Scientist: The target is the archease domain-containing protein from Anaerolineaceae, and its sequence is MILSGYEEVEHTADVALRVWGEDFFDLLKQSARGMYALMGIKRKHGQKTEVSFEIDPGSMEMQLVDFLNELLFMIDDKAIYFDNFSLLNSMDVLVVSAIGHKIESYQRSIKAVTFHNLDITETKTGCETTITFDV
The starting binder is MDALRREFYEVIGSLGVFSKEIEYYARLFPKYERRMQKSKDKGDEKAFSIWQRKAEYILEKAIARIKAQQ

Computed backbone of the complex, before any changes:
């Protein structure tokens, strides 16, 4: 049994991911990895950067959408994607650190992360959701 | 965006109870507006246009969702 992960959901109109994690932060990590996989990102070897993201308080769904749209902003603005996510602070404001890598190319752009049918639910082993992207 | 913002608050102001989805849009849109302003203050036109497109997307989806419920 895989305790966390992602998989593309077959759909004719929009692209969707089913994502699950052991807790909410793990869900955020799997969502990011799944989004990048959908895009087919190819890494450009070279300089790495360490970055911190602040995610405002809110529902888990708002935080997920905010987080992923922040990652899309970095792709659009700086051609950087991230891995090695770590949670720095979760009391008042979620602070997430990550390692940024330059993007050589990607095969599919994502216009937005949507709220369409977005519902994060608890499971016995953590939490899960399905994320729909506007491409 | 001014017309779209006006329409959004007009239609949302007529609602007695917000659905969960509409609540999300109403909370998220002001955040993206603040990001637009921060980018404008820095003179970062690229970031400004990125956040503007995201803010407009939120407004369009919210308005369409409200109209679909009628």
């Amino acid at each position: 049994m895989i305790l966390s992960g992602y998989e593309e959901v077959e759909h004719t109109a929009d692209v969707a991911l089913r994502v699950w994690g052991e807790d909410f932060f793990d869900l955020l990590k799997q969502s990011a990895r799944g989004m990048y996989a959908l895009m087919g990102i190819k890494r450009k070897h070279g300089q790495k950067t360490e970055v911190s993201f602040e995610i405002d308080p809110g529902s888990m769904e708002m935080q997920l959408v905010d987080f992923l749209n922040e990652l899309l902003f970095m792709i659009d603005d700086k051609a950087i994607y991230f891995d090695n996510f770590s949670l720095l602070n979760s009391m008042d404001v979620l602070v997430v650190s990550a390692i940024g890598h330059k993007i050589e190319s990607y095969q599919r752009s994502i216009k937005a992360v949507t709220f369409h049918n977005l519902d994060i639910t608890e499971t016995k082993t953590g939490c899960e959701t399905t994320i729909t992207f506007d491409v | 965006m001014d017309a779209l913002r006006r329409e959004f608050y007009e239609v949302i102001g007529s609602l007695g109870v917000f659905s969960k989805e509409i609540e999300y849009y109403a909370r998220l849109f002001p955040k993206y507006e603040r990001r637009m302003q921060k980018s404008k203050d820095k003179g970062d036109e690229k970031a400004f246009s990125i956040w503007q497109r995201k803010a407009e997307y939120i407004l369009e989806k919210a308005i369409a969702r409200i109209k679909a419920q009628q």
Structures and outcomes here are all computed, not measured: each effect we discuss rests on how a structure prediction model scores the interface.

Scientist: The first substitution is Lys20Arg, in the binder's helix 2. What does the lysine do there, and does arginine change anything?

Colleague: Lys20 only grazes the target's Asp119. With arginine, predicted binding is about the same, so the working design keeps lysine. Arg20 does form a salt bridge with target Asp119, and binder Arg53 gains one with target Asp76. Perhaps charge pairs at the rim of an interface add little because water already satisfies those groups.

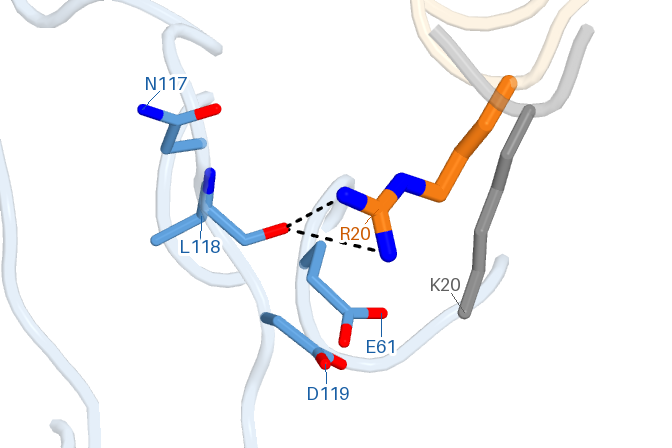
Lys20Arg in close-up, with the old side chain in gray, the new one in orange and target residues Glu61, Asn117, Leu118 and Asp119 in blue. Throughout, dashed lines are the polar contacts of just the one model drawn; the text follows the consensus of the predictions, so the two can differ.

Scientist: Next is Tyr32His/Ile58Val. Tyr32 is in helix 2 and Ile58 in helix 3. What are they touching?

Colleague: Tyr32 hydrogen-bonds to the target's Asn69, while Ile58 has only slight contact with target Phe115. The double substitution is less likely to bind, by the model, and is dropped. Neither new side chain is placed with confidence, so the contacts can't say which change matters. One possibility is that histidine, being smaller than tyrosine, serves Asn69 less well.

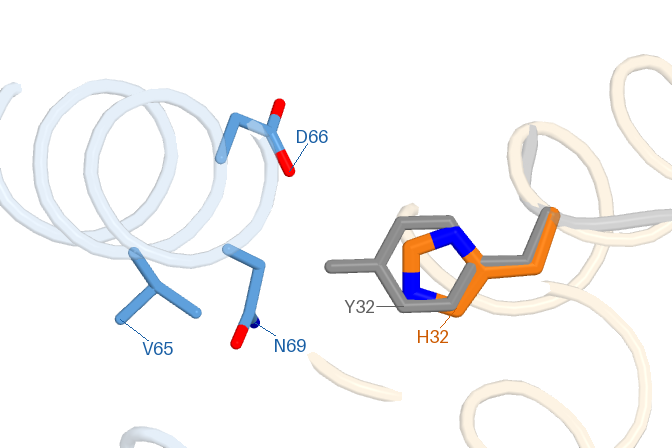
Tyr32His laid onto the earlier design's pose, with target residues Val65, Asp66 and Asn69.

Scientist: Now Tyr24Met, a single substitution in helix 2. What would the tyrosine be giving up?

Colleague: A hydrogen bond to the target's Glu61. Its ring also rests against Glu61, Met62 and Phe115. Even so, the modelled interface improves, and Met24 joins the working design. Methionine touches the same three target residues without the hydrogen bond. Nearby, binder Lys20 now pairs with target Glu61, Arg35 with target Asp66, and Glu21 reaches Phe115. A likely reason is that a flexible, nonpolar chain suits Met62 and Phe115 better than a rigid ring does.

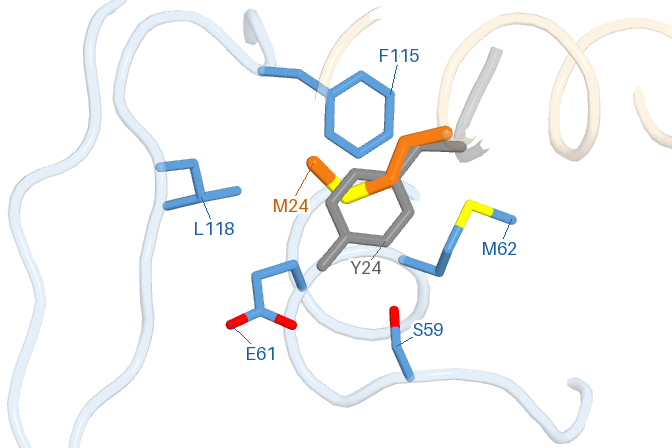
Tyr24Met in close-up, with target residues Ser59, Glu61, Met62, Phe115 and Leu118.

Scientist: With Met24 in place, what about Val11Leu/Tyr57Ala? One is in helix 1, the other in helix 3.

Colleague: Val11 has no steady contact with the target. Tyr57 lies against target Ala112 and Asp134 and hydrogen-bonds to Asp134. The pair underperforms in silico, so both original residues stay. Leu11 still finds no steady contact, and Ala57 hardly meets Ala112 or Asp134. Binder Lys20 and Lys61 also lose salt bridges, to target Asp119 and Asp134. The two changes aren't separated, but alanine's lack of a ring and hydroxyl is the more visible loss.

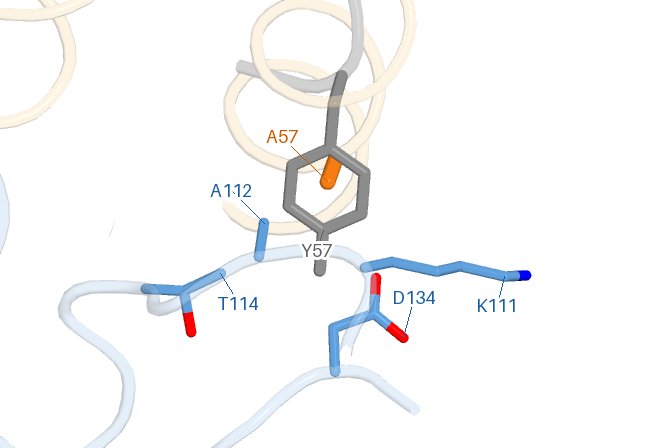
Tyr57Ala in close-up, with target residues Lys111, Ala112, Thr114 and Asp134.

Scientist: Then Arg35Val/Lys54Gln, which takes a positive charge from helix 2 and another from helix 3.

Colleague: Arg35 forms salt bridges with the target's Asp66 and Glu70, and Lys54 lies against target Phe73. Predicted binding is far weaker with the double substitution, and the working design is unchanged. The model doesn't place either new side chain confidently. Losing positive charge beside an acidic patch probably hurts, though the shares of Val35 and Gln54 can't be told apart.

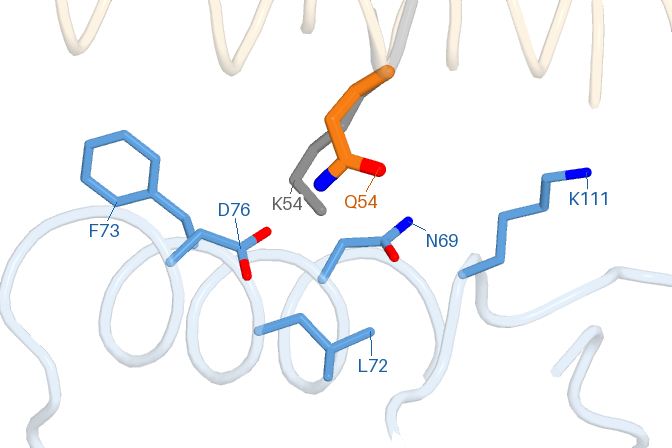
Lys54Gln laid onto the earlier design's pose, with target residues Asn69, Leu72, Phe73, Asp76 and Lys111.

Scientist: Met24Phe/Ile50Val puts a ring back at position 24 and trims a side chain in helix 3. What happens?

Colleague: Met24 touches target Glu61, Met62 and Phe115; Ile50 touches target Phe73, Asp76 and Asp77. The calculation strongly disfavors the swap, so Met24 and Ile50 remain. Phe24 keeps Met62 and Phe115 but loses Glu61, and Val50 loses Asp77. Perhaps a stiff ring fits poorly at 24 and valine is slightly too small at 50, but the pair can't be split.

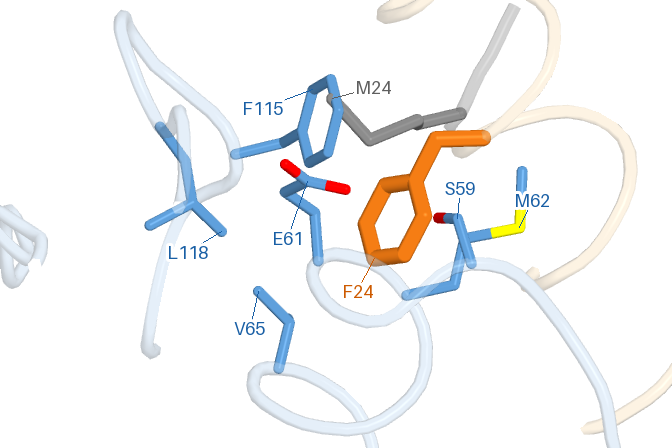
Met24Phe in close-up, with target residues Ser59, Glu61, Met62, Val65, Phe115 and Leu118.

Scientist: What about Leu28Val/Lys54Gly? That shortens one side chain in helix 2 and removes one in helix 3.

Colleague: Leu28 rests against the target's Phe115, and Lys54 against Phe73. The modelled interface deteriorates badly, and neither change is kept. No confident placement exists for Val28 or Gly54. Both are smaller than what they replace, so lost contact area is a reasonable guess. Glycine can also loosen a helix. Again, the blame is shared.

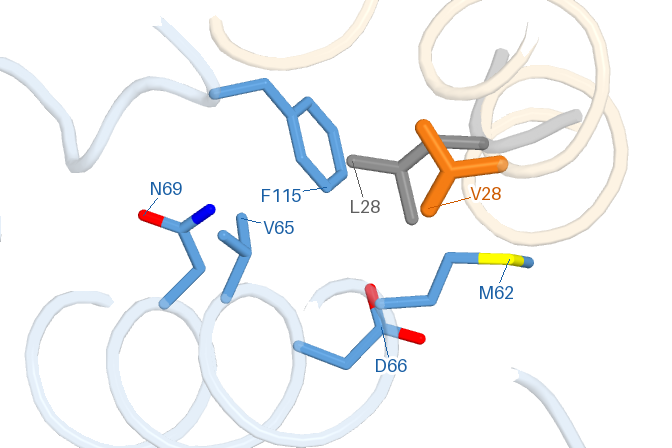
Leu28Val in close-up, with target residues Met62, Val65, Asp66, Asn69 and Phe115.

Scientist: Arg27Ile/Arg65Asn removes two more positive charges, one from helix 2 and one from helix 3. Does that matter?

Colleague: Arg27 lies against target Met62, and Arg65 only brushes target His116. By the model, the double substitution is about as likely to bind as the working design, which therefore stays as it is. Ile27 still covers Met62, Asn65 has no steady contact, and binder Lys31 no longer rests against target Asp66. The retained contact with Met62 may be why little changes.

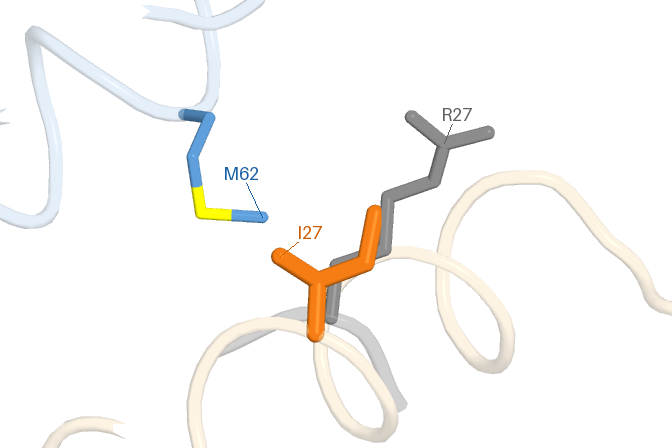
Arg27Ile in close-up, with target residue Met62.

Scientist: Tyr25Asn/Leu28Met changes two helix 2 residues that both face Phe115, doesn't it?

Colleague: Yes, Tyr25 and Leu28 each rest against that target residue. The new pair outperforms the working design in silico, so Asn25 and Met28 are carried forward. Asn25 hardly meets Phe115, but Met28 covers target Met62, Asp66 and Phe115. Binder Arg34 gains a salt bridge with target Asp56, while Lys20 loses its pairs with Glu61 and Asp119. Methionine's longer, flexible chain may explain the wider reach, although this test alone can't credit it.

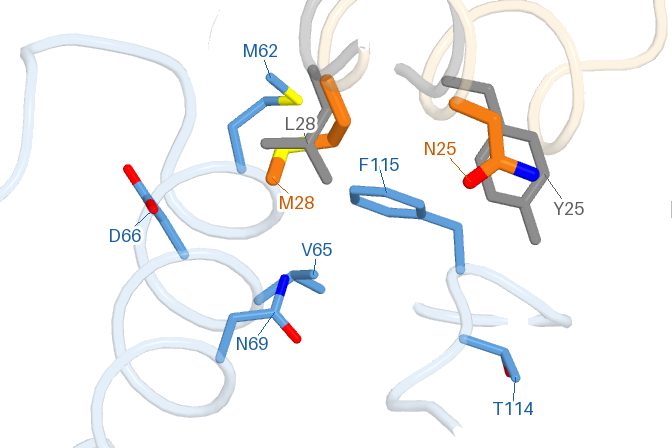
Leu28Met and Tyr25Asn in close-up, with target residues Met62, Val65, Asp66, Asn69, Thr114 and Phe115.

Scientist: Lys20Arg returns, now as Lys20Arg/Ile58Met. Is anything different around position 20?

Colleague: Lys20 now has only slight contact with target Leu118, and Ile58 has no steady contact. This time predicted binding is stronger, and Arg20 and Met58 enter the working design. Arg20 forms a salt bridge with target Glu61, and its side chain hydrogen-bonds to the backbone of Leu118. Met58 still has no steady partner. Elsewhere, binder Met28 reaches target Val65, and Lys54 touches Phe73 and pairs with Asp76. Arginine's ability to make several polar contacts at once may help, but the two changes came together.

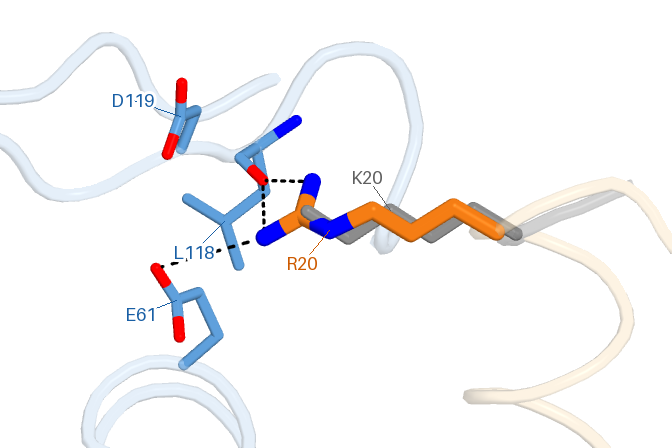
Lys20Arg in close-up, with target residues Glu61, Leu118 and Asp119.

Scientist: Tyr57Ser/Lys61His is next, both in helix 3. Could serine keep what the tyrosine does?

Colleague: In part. Tyr57 rests against the target's Lys111, Ala112 and Asp134 and hydrogen-bonds to Asp134; Lys61 just grazes Asp134. The pair is disfavored by the calculation, and the working design keeps Tyr57 and Lys61. Ser57 retains the hydrogen bond but loses the rest, and His61 moves onto target Thr114. Binder Arg34 also loses its salt bridge with target Asp56. Serine's small size is a plausible cause, as alanine's was, with His61 as a confounder.

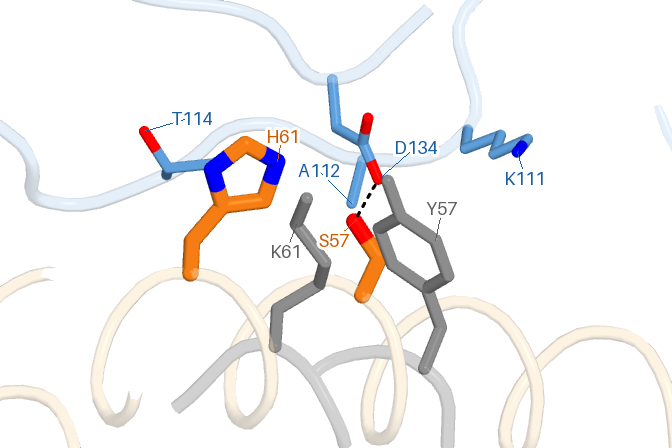
Tyr57Ser and Lys61His in close-up, with target residues Lys111, Ala112, Thr114 and Asp134.

Scientist: Met28Leu stands alone. Does it tell us what the methionine is worth?

Colleague: It does, for this background. Met28 touches target Met62, Val65, Asp66 and Phe115. With leucine, the design is much less likely to bind, by the model, so Met28 stays. Leu28 keeps only Met62 and Phe115, and binder Trp51 loses target Asn69. The shorter, branched side chain probably can't cover as much surface.

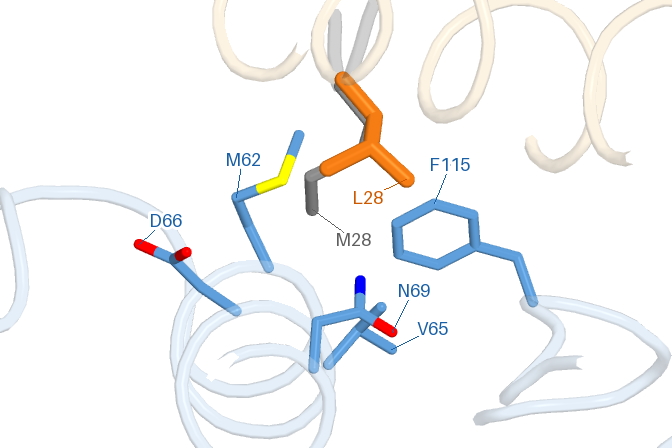
Met28Leu in close-up, with target residues Met62, Val65, Asp66, Asn69 and Phe115.

Scientist: Lys54Leu is also a single substitution. Lys54 sits near Phe73, so might a greasy residue do well?

Colleague: Lys54 lies against target Phe73 and forms a salt bridge with target Asp76. The leucine version drastically underperforms in silico, and lysine is retained. Leu54 turns to target Asn69 and Ala112, giving up both earlier partners. The likely cost is the lost charge pairing with Asp76.

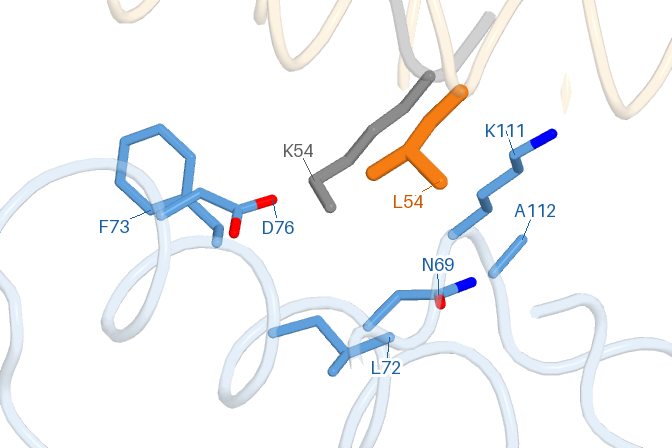
Lys54Leu in close-up, with target residues Asn69, Leu72, Phe73, Asp76, Lys111 and Ala112.

Scientist: And Lys54Leu/Lys61His, adding the histidine seen earlier?

Colleague: The starting contacts are the same: Lys54 on Phe73 and Asp76, Lys61 grazing Asp134. Predicted binding is weaker, and neither change is adopted. Leu54 touches target Leu72 and Ala112, and His61 touches Thr114. Binder Arg53 picks up a salt bridge with Asp76, yet Tyr57 loses its hydrogen bond to Asp134. Leucine's missing charge again looks costly, and the replacement pair from Arg53 doesn't make up for it.

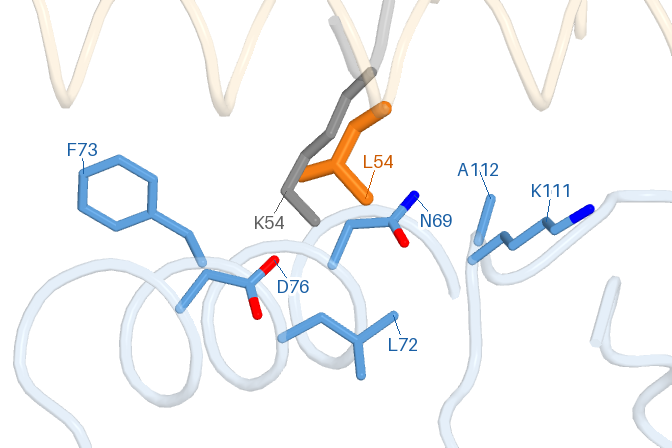
Lys54Leu in close-up, with target residues Asn69, Leu72, Phe73, Asp76, Lys111 and Ala112.

Scientist: Arg20Lys/Arg27Thr undoes one earlier change and shortens its neighbor in helix 2. How does that fare?

Colleague: Arg20 holds target Glu61 and the backbone of Leu118, while Arg27 covers Met62. The modelled interface deteriorates, so both arginines stay. Lys20 keeps the salt bridge with Glu61 but not the hydrogen bond to Leu118, and Thr27 still touches Met62. Lysine has fewer groups for hydrogen bonding, which may matter, but Thr27 could be responsible too.

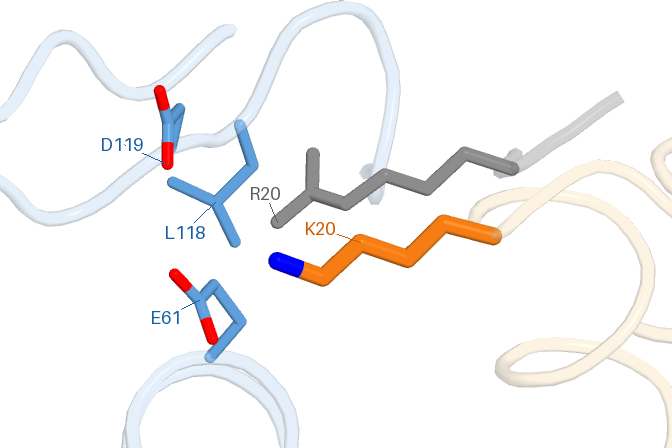
Arg20Lys in close-up, with target residues Glu61, Leu118 and Asp119.

Scientist: Arg27Ile on its own, then. It was tried before alongside Arg65Asn.

Colleague: Arg27 still rests against target Met62. In the present working design, the calculation disfavors isoleucine heavily, and Arg27 remains. Ile27 also touches Met62, and no other contact changes, so the contacts don't explain the drop. The earlier pair was neutral in a different background, which suggests that the effect depends on the surroundings.

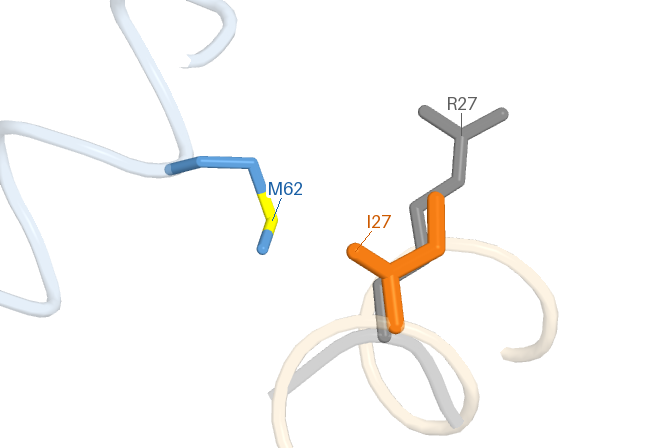
Arg27Ile in close-up, with target residue Met62.

Scientist: What of Ile50Gly/Lys54Leu, both in helix 3?

Colleague: Ile50 touches target Phe73, Asp76 and Asp77; Lys54 touches Phe73 and pairs with Asp76. Predicted binding is weaker, and the working design stands. Gly50 hardly meets Phe73 or Asp76, and Leu54 shifts to Asn69. Lost nonpolar bulk and lost charge are both likely contributors.

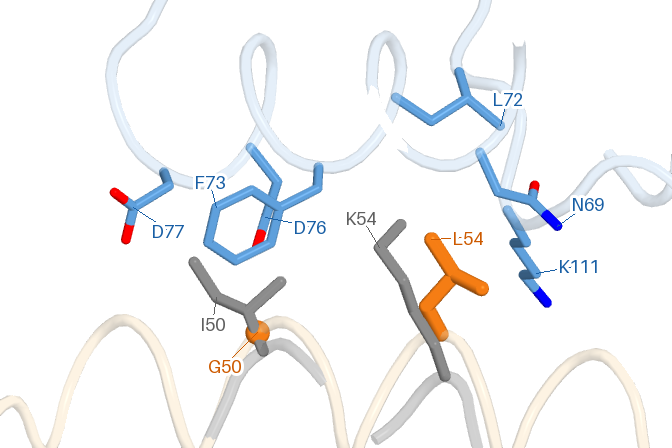
Lys54Leu and Ile50Gly in close-up, with target residues Asn69, Leu72, Phe73, Asp76, Asp77 and Lys111.

Scientist: So which design is the overall best?

Colleague: The one carrying Lys20Arg/Tyr24Met/Tyr25Asn/Leu28Met/Ile58Met. Its predicted binding is far stronger than the starting design's, and its sequence is MDALRREFYEVIGSLGVFSREIEMNARMFPKYERRMQKSKDKGDEKAFSIWQRKAEYMLEKAIARIKAQQ

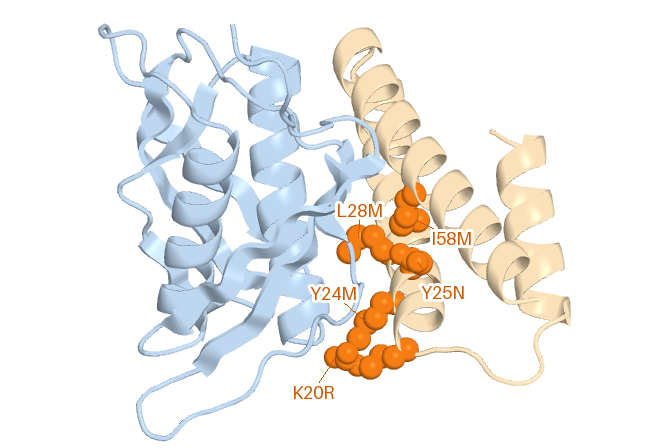
The whole final complex, with the target in pale blue, the binder in pale orange and the side chains that differ from the start as orange spheres.

Scientist: What does this target want from a binder?

Colleague: The predictions favor two helices with distinct jobs. In helix 2, positions 24 and 28 want flexible, nonpolar side chains against target Met62 and Phe115. Methionine is favored at both; leucine at 28 is clearly worse when tested alone, and a ring at 24 looks poor, though phenylalanine was tested only in a pair.

Around them, positive charge suits the target's acidic residues. Arg35 faces Asp66 and Glu70, and Arg20 faces Glu61, though its benefit depends on context. Arg27 is worth keeping in the final background, for reasons the contacts don't show.

In helix 3, Lys54 should stay lysine: it serves both Phe73 and Asp76, and every replacement tried scores worse, including leucine alone. Position 50 seems to want isoleucine's bulk against Phe73, and position 57 a tyrosine against Ala112 and Asp134, but the evidence for both comes from paired substitutions. Ala47 and Trp51 also meet Phe73, and remain untested.

What to avoid, then, is trimming the side chains that cover Phe73, Phe115 and Ala112, or trading away positive charge beside Asp66, Glu70 and Asp76. A new contact isn't enough by itself: several designs gain one and are still predicted to bind less well.